Student: What surface does this nanobody cover on its target, a lipopolysaccharide kinase (Kdo/WaaP) family protein from Thermovibrio guaymasensis?

Target: MKVQIEKLYSRSKTSGFKVTFEGKAPFFLKVFHHPLNFKRLLTGFFLTRPQREFKFSSVLRKKGFPVPEVVSFRLKKIWGVLPANVGCTKSVYLEGLIPLDKLLGSGDFEVYFEEAITLLARLHREGFIHRDASLSNFALYRGEVYLIDLEGIVEVFPLLPFSRFRNFLNFVNDVLKHGYKVNPEKVLELYLKEFRFPFGRKYLSSKLSALLRRREVEGFNNSA

Starting nanobody: EVQLVESGGGLVQAGGSLRLSCAASGFISSIRKDYWYRQAPGKEREWVAAIRRSGRTSYADSVKGRFTISRDNSKNTVYLQMNSLKPEDTAVYYCNVKQYTDDGEREDYWGQGTQVTVSS

Folding the sequences together gives this model.
């Protein structure tokens, strides 16, 4: 009887595996192997990355967000007693999940991108941002767009929108870097429909226009 | 609450066509995403097609160009037009409605399924 382990990716800070025990459903194992920042090791109230992945899976699933189910986590200990910012999480495996950056060539990409904008706006409405909001952290699973890499979720102070606005603009910038042409009026309409703020349209319209102009100049210089 | 009733399944020869219907009752139509899924014996349920409130559609690669999802809002009914059917399309087809309430709660409704059998 065998366990089958398939490495899905290996990066400097994390690796992902599909793990299948014979006769059982597969699960996703995410291993965190980032070298610890010494200052972060000394703060006793700082949640580790595996703990964050587990916490925000639970929190966001209870709020109805389409996110992976993280079932458990383990922490590696330093000197036998101090939890390290390394360890692993075990999640329900989402067979056929495809990050959106792999779907840019799909005829349906525009629909998935718009759903990612809507999902990000709902996340902001609930008082969260995704620190690493990029196209690769949204994924298609069984016809639905999911938010993934939940260790990147950060709770923000809800009275002021600027961190969430910056998060939105950073996401749009990432999409532009992938070469996808964004319709600014449509994107802004979708975002503000789910996350409204009194000055939001004027502020974001200005920032989005500036972002688009900057990307056009950079694209021209790079191609010349 | 939403109740979904599928119809239009049956036996058809390869190369033939079928049109599935999913009539919804008790549904508040302001926010709605409609899906078709299918499940063959011994396999996992797989996504087939989706249509949004805006009318925008998306399809699984295996059915693109052969299947068309549509919606008639006056009848509160979603359709799946299946053309150029293959034996591999044999499955129980399920309609599904996903929506969010004004309070942000996710709702997920399923029909009981309709059998589609494609003979060679």
């Amino acid at each position: 009887m065998k366990v089958q382990i398939e490495k899905l990716y290996s990066r400097s800070k994390t690796s992902g595996f599909k793990v299948t025990f014979e006769g059982k459903a597969p699960f996703f194992l995410k291993v965190f192997h980032h070298p610890l920042n010494f200052k972060r090791l000394l703060t006793g109230f700082f949640l580790t990355r595996p703990q964050r992945e587990f916490k925000f899976s639970s929190v966001l699933r209870k709020k109805g967000f389409p996110v992976p189910e993280v079932v458990s986590f383990r922490l590696k200990k330093i000197w036998g007693v101090l939890p390290a910012n390394v360890g692993c999480t075990k999640s329900v495996y989402l067979e056929g999940l495809i990050p959106l950056d792999k779907l840019l060539g799909s005829g349906d990409f525009e629909v998935y991108f718009e759903e990612a904008i809507t999902l990000l706006a709902r996340l902001h409405r609930e008082g969260f941002i995704h620190r690493d909001a990029s196209l690769s952290n949204f994924a298609l699973y069984r016809g639905e767009v999911y938010l993934i890499d939940l260790e990147g979720i950060v709770e923000v102070f809800p009275l002021l929108p600027f961190s969430r606005f910056r998060n939105f603009l950073n996401f749009v910038n990432d999409v532009l870097k992938h070469g996808y042409k964004v319709n600014p009026e449509k994107v802004l309409e979708l975002y503000l429909k789910e996350f409204r703020f009194p000055f939001g349209r004027k502020y974001l319209s200005s920032k989005l226009s500036a972002l688009l102009r900057r990307r056009e100049v950079e694209g021209f210089n790079n191609s010349a | 609450e939403v109740q979904l009733v599928e119809s239009g399944g049956g036996l058809v020869q390869a190369g033939g066509s079928l049109r599935l219907s999913c009539a919804a009752s008790g549904f508040i139509s302001s926010i709605r995403k409609d899906y078709w899924y299918r499940q063959a014996p011994g396999k996992e349920r797989e996504w087939v097609a989706a249509i949004r409130r805006s009318g925008r559609t998306s399809y699984a690669d295996s059915v693109k160009g052969r299947f068309t999802i549509s919606r008639d809002n006056s009848k509160n009914t979603v359709y799946l037009q299946m053309n150029s059917l293959k034996p591999e399309d044999t499955a129980v087809y399920y309609c599904n409605v996903k929506q969010y309430t004004d309070d942000g709660e996710r709702e997920d409704y399923w029909g009981q399924g309709t059998q589609v059998t494609v003979s060679s």

Tutor: A largely helical, heavily charged patch and its neighboring loops. Every structure and outcome here is computed, with no measured affinity behind it. Numbering runs sequentially along each chain, without an antibody scheme. Mutations are always in the binder, and the baseline is the best design so far.

Student: E105, in CDR3, has no lasting target contact. Tell me what E105N does to affinity.

Tutor: The prediction leaves it about unchanged. Asparagine finds no partner either, so the baseline stays.

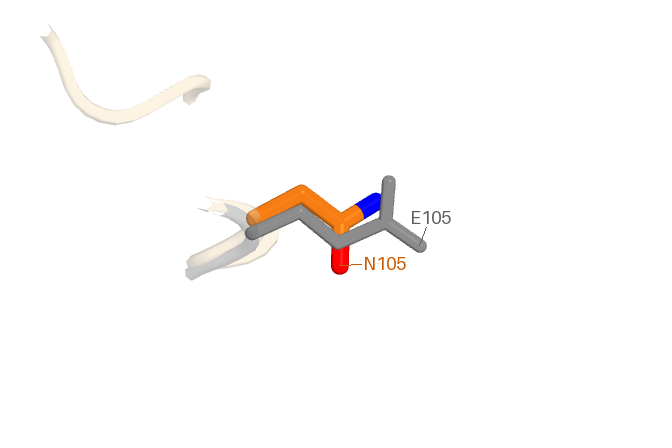
E105N, with no target residue near enough to draw; close-ups show old side chains gray, new ones orange and target residues blue. These views use one predicted model apiece and draw its polar contacts as dashes; the text counts only contacts that most of the models share.

Student: I31, in CDR1, also lacks a steady partner. Does the I31D mutant bind more tightly than the baseline?

Tutor: Yes, it is predicted to, and becomes the baseline. D31 sits near target E194, a like charge, and framework Y37 now rests against target R142. That also happens with E105N, so the contacts don't explain the gain.

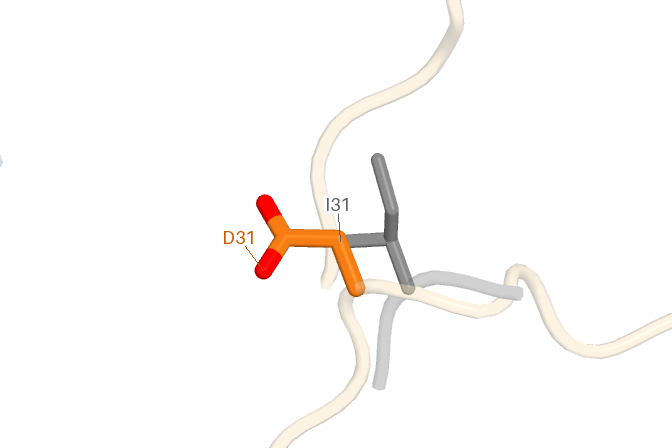
I31D, with no target residue near enough to draw.

Student: T57, in CDR2, grazes target D108 and V111. Claim: T57Q is a better binder. Agree or disagree?

Tutor: Disagree; it is predicted to bind worse. Glutamine grazes the same residues, leaving the cause unclear. We keep threonine.

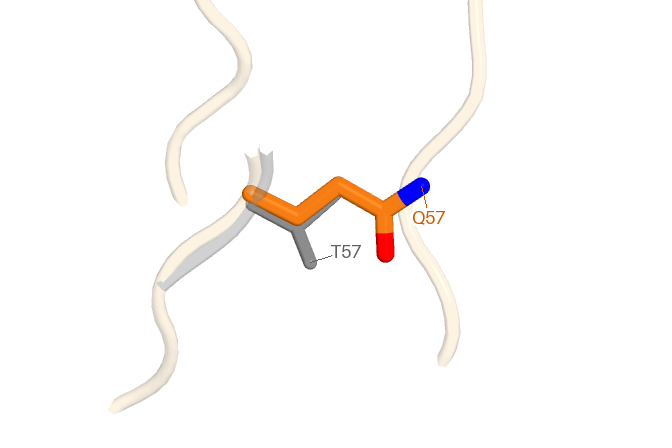
T57Q, with no target residue near enough to draw.

Student: Binder Y35 lies against target G143, and R56 pairs with target E110 and E114. Y100 hydrogen-bonds to the target's G64 backbone and touches its R122, while R106 pairs with its E144. Can I order Y35L+R56N+Y100E+R106Q without worrying about losing binding?

Tutor: No, predicted binding drops sharply, and the mutant has no reliable placement. Losing aromatic packing and salt bridges together may be too much, though no single mutation can be blamed. The baseline stays.

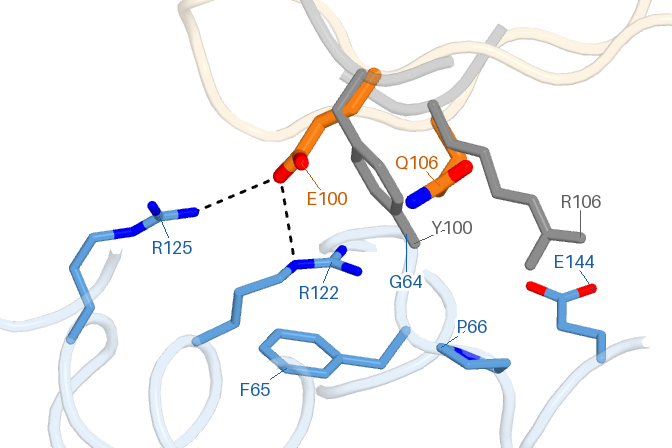
Y100E and R106Q with target G64, F65, P66, R122, R125 and E144.

Student: Binder R52 touches target V111 and pairs with target E115. Y100 still meets target G64 and R122, while E105 and E107 have no steady partners. Does R52L+Y100W+E105N+E107L make the binder stickier?

Tutor: Yes, stickier in the model, and all four carry forward. L52 lies against target V111 and E115, and W100 against target F65, P66, L119 and R122. N105 skims target K62 and K63; L107 stays free. The larger ring's nonpolar packing plausibly helps, but its share isn't isolated.

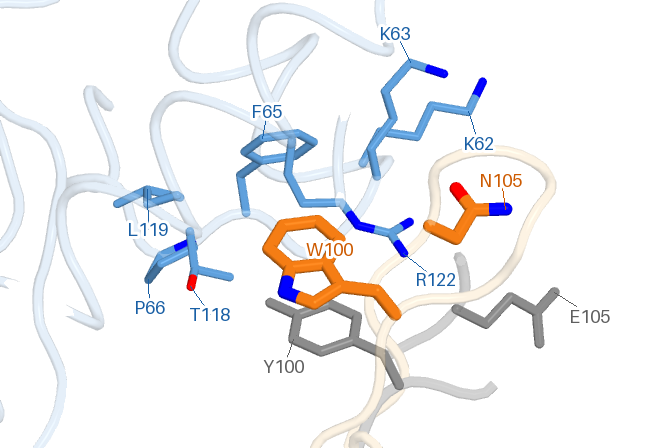
Y100W and E105N with target K62, K63, F65, P66, L119 and R122.

Student: T57 still only brushes target D108 and V111. Say whether T57A raises binding.

Tutor: It doesn't; predicted binding is flat, and the baseline stays. Alanine brushes the same pair. This position seems to tolerate a small side chain better than the longer glutamine.

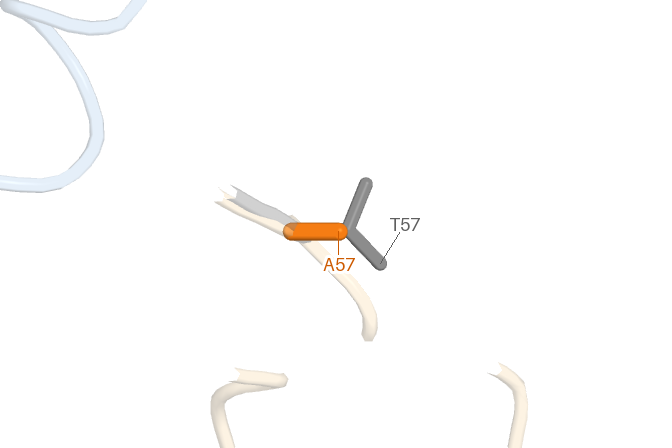
T57A, with no target residue near enough to draw.

Student: G104, in CDR3, lightly touches target K63, F65 and E126. Tell me what G104N does to affinity.

Tutor: It raises predicted affinity, giving a new baseline. N104 hydrogen-bonds to target E126 and to both backbone and side chain of target R122, and rests on target R125. An amide can donate and accept hydrogen bonds, which probably suits these mixed charges.

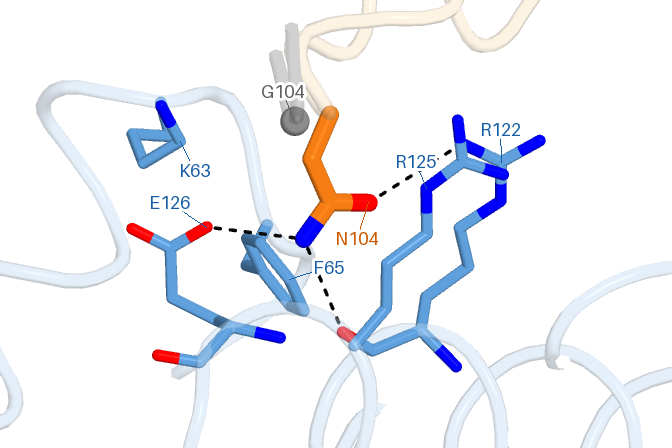
G104N with target K63, F65, R122, R125 and E126.

Student: Binder L52 touches target V111, E114 and E115. The backbones of Y59, T101 and D102 bond to target D108, R122 and R125, respectively. Does L52P+Y59G+T101K+D102S bind more tightly?

Tutor: No; computed binding is far weaker, so we discard it. P52 and G59 keep most of their contacts, but K101 and S102 lose hold, as does binder K98's salt bridge to target E144. CDR3 may be unsettled, perhaps by placing lysine near the target's arginines.

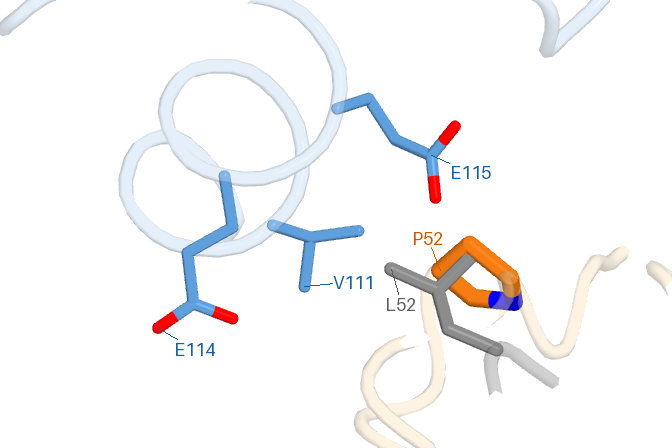
L52P with target V111, E114 and E115.

Student: Binder D31 is near target E194 and Y35 touches target E144, with L52 and T101 as before. Claim: D31N+Y35R+L52I+T101V is a better binder. Agree or disagree?

Tutor: Disagree; it is predicted to bind far worse, and the baseline stays. No trustworthy pose emerges, so contacts can't explain it. Y35 and T101 have each changed in another badly weakened mutant, which is only suggestive.

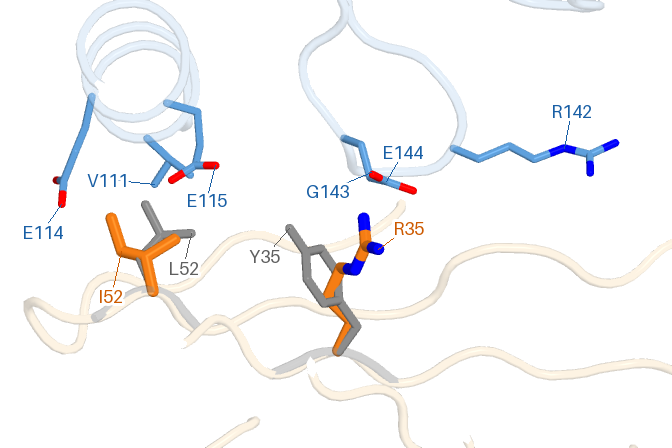
L52I and Y35R, laid onto the baseline pose, with target V111, E114, E115 and R142 to E144.

Student: Binder I28 has no steady partner, K33 touches target E115, and S54 hydrogen-bonds to target E114. R56 pairs with target E110 and E114 but lies near target K186. Can I order I28T+K33N+S54T+R56S without losing binding?

Tutor: Yes, binding is expected to improve, and this becomes the baseline. N33 hydrogen-bonds to target E115, T54 and S56 do so to target E114, and T28 stays free. Short polar groups may fit these glutamates well while avoiding repulsion from K186, though the credit is collective.

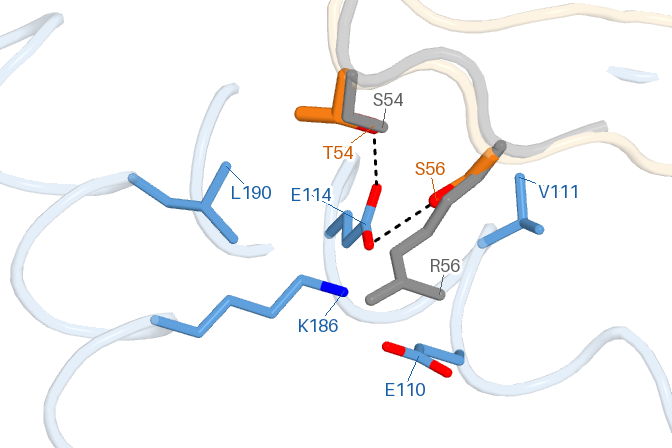
R56S and S54T with target E110, V111, E114, K186 and L190.

Student: N104 bonds to target R122 and E126. Does N104H make the binder stickier?

Tutor: No, less sticky in the model, so asparagine stays. Histidine keeps target R125 and E126 but loses the bonds to R122, and binder T101 and D102 lose their backbone bonds. The ring probably fits this network less well than the amide.

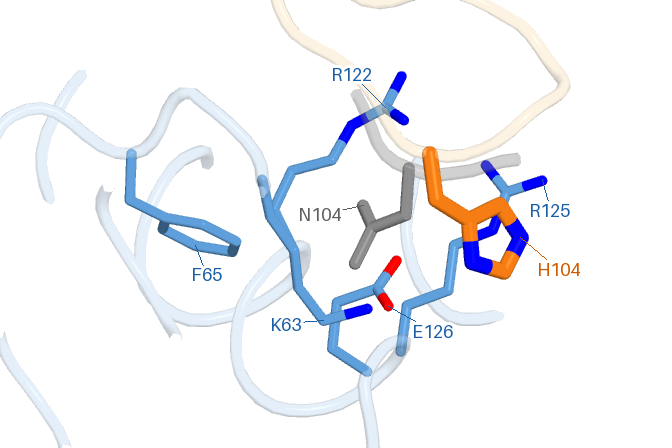
N104H with target K63, F65, R122, R125 and E126.

Student: D31 now pairs with target K193, still near E194. Say whether D31W raises binding.

Tutor: It doesn't; predicted binding is flat, and aspartate stays. Tryptophan gives up the salt bridge but lies against target T118 and E194, hydrogen-bonding to the latter. The trade apparently evens out.

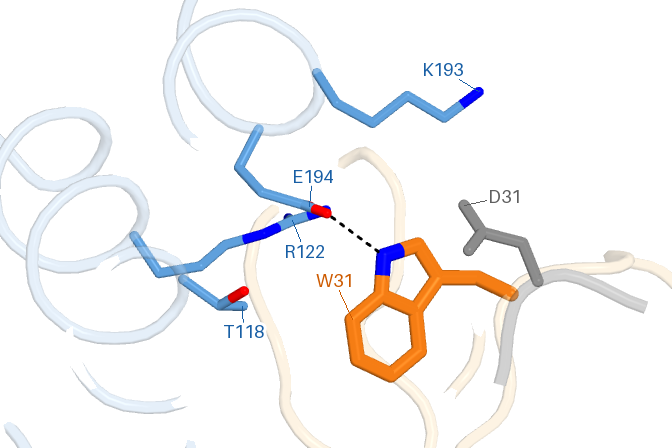
D31W with target T118, R122, K193 and E194.

Student: Binder R53 pairs with target E194, S56 bonds to target E114, and D103's backbone bonds to target K63. R106 meets target K63, G64, P66 and E144. Tell me what R53K+S56G+D103H+R106I does to affinity.

Tutor: It lowers predicted affinity greatly, and the baseline stays. The binder shifts, and none of the new residues holds a steady contact. Removing several polar anchors together probably loosens the pose.

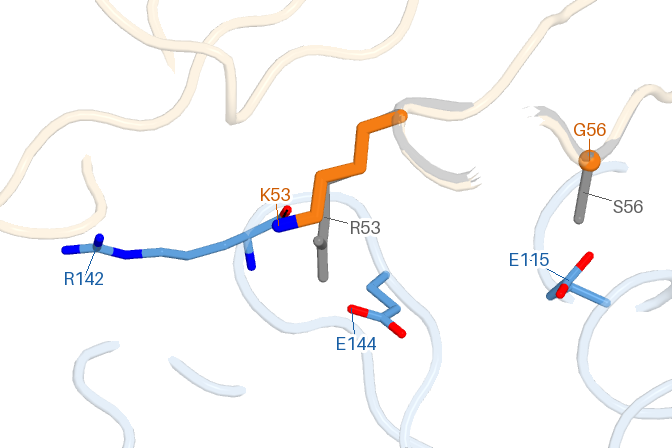
R53K and S56G, with the baseline laid onto the mutant's pose, beside target E115, R142 and E144.

Student: Binder N33 bonds to target E115, L52 touches target V111 and E115, and S58 touches target D108 and V111. N104 bonds to target R122 and E126. Does N33S+L52I+S58K+N104F bind more tightly?

Tutor: No; predicted binding is weaker, and we discard it. I52 packs much as leucine does and K58 gains a salt bridge to target E115, but S33 loses contact. F104 rests on target R125 and E126 without hydrogen bonds. As with histidine, binder T101 and D102 let go, making position 104 a reasonable suspect.

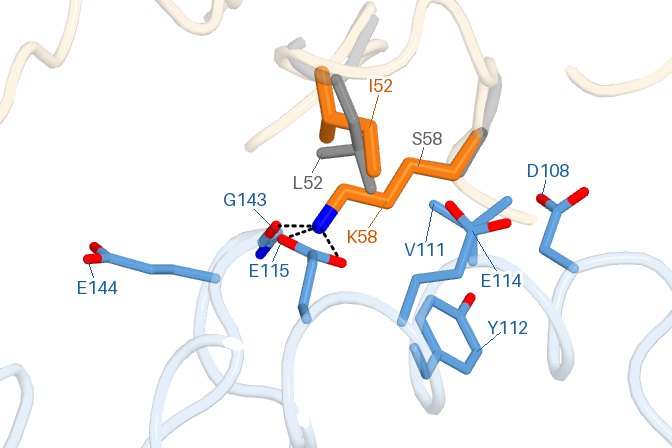
S58K and L52I with target D108, V111, Y112, E115 and G143.

Student: Which design is best overall?

Tutor: The one carrying I28T+I31D+K33N+R52L+S54T+R56S+Y100W+G104N+E105N+E107L. It is predicted to bind far better than the start, with a confidently modelled interface.

Final nanobody: EVQLVESGGGLVQAGGSLRLSCAASGFTSSDRNDYWYRQAPGKEREWVAAILRTGSTSYADSVKGRFTISRDNSKNTVYLQMNSLKPEDTAVYYCNVKQWTDDNNRLDYWGQGTQVTVSS

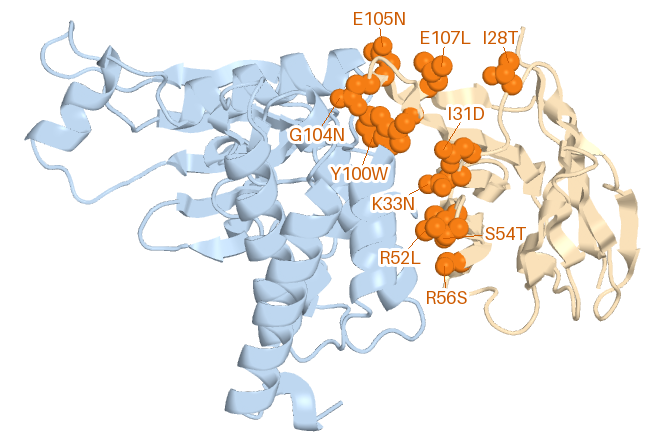
The final complex, target pale blue and binder pale orange, with side chains that differ from the start as orange spheres.

Student: What does this target want from a binder?

Tutor: The predictions favor a small amide at binder 104 for target R122 and E126, supported by backbone bonds from 101 to 103. Within combined mutations, they favor a large aromatic at 100 against target F65 and R122, leucine at 52 against target V111, and short polar residues at 33, 54 and 56 for target E114 and E115.

They also retain binder R53 for target E194, Y35, K98 and R106 for target E144, and framework contacts with target D108, R142 and G143. Binder position 31 accepts aspartate or tryptophan. They disfavor rings at 104, glutamine at 57, and replacing several anchoring residues at once.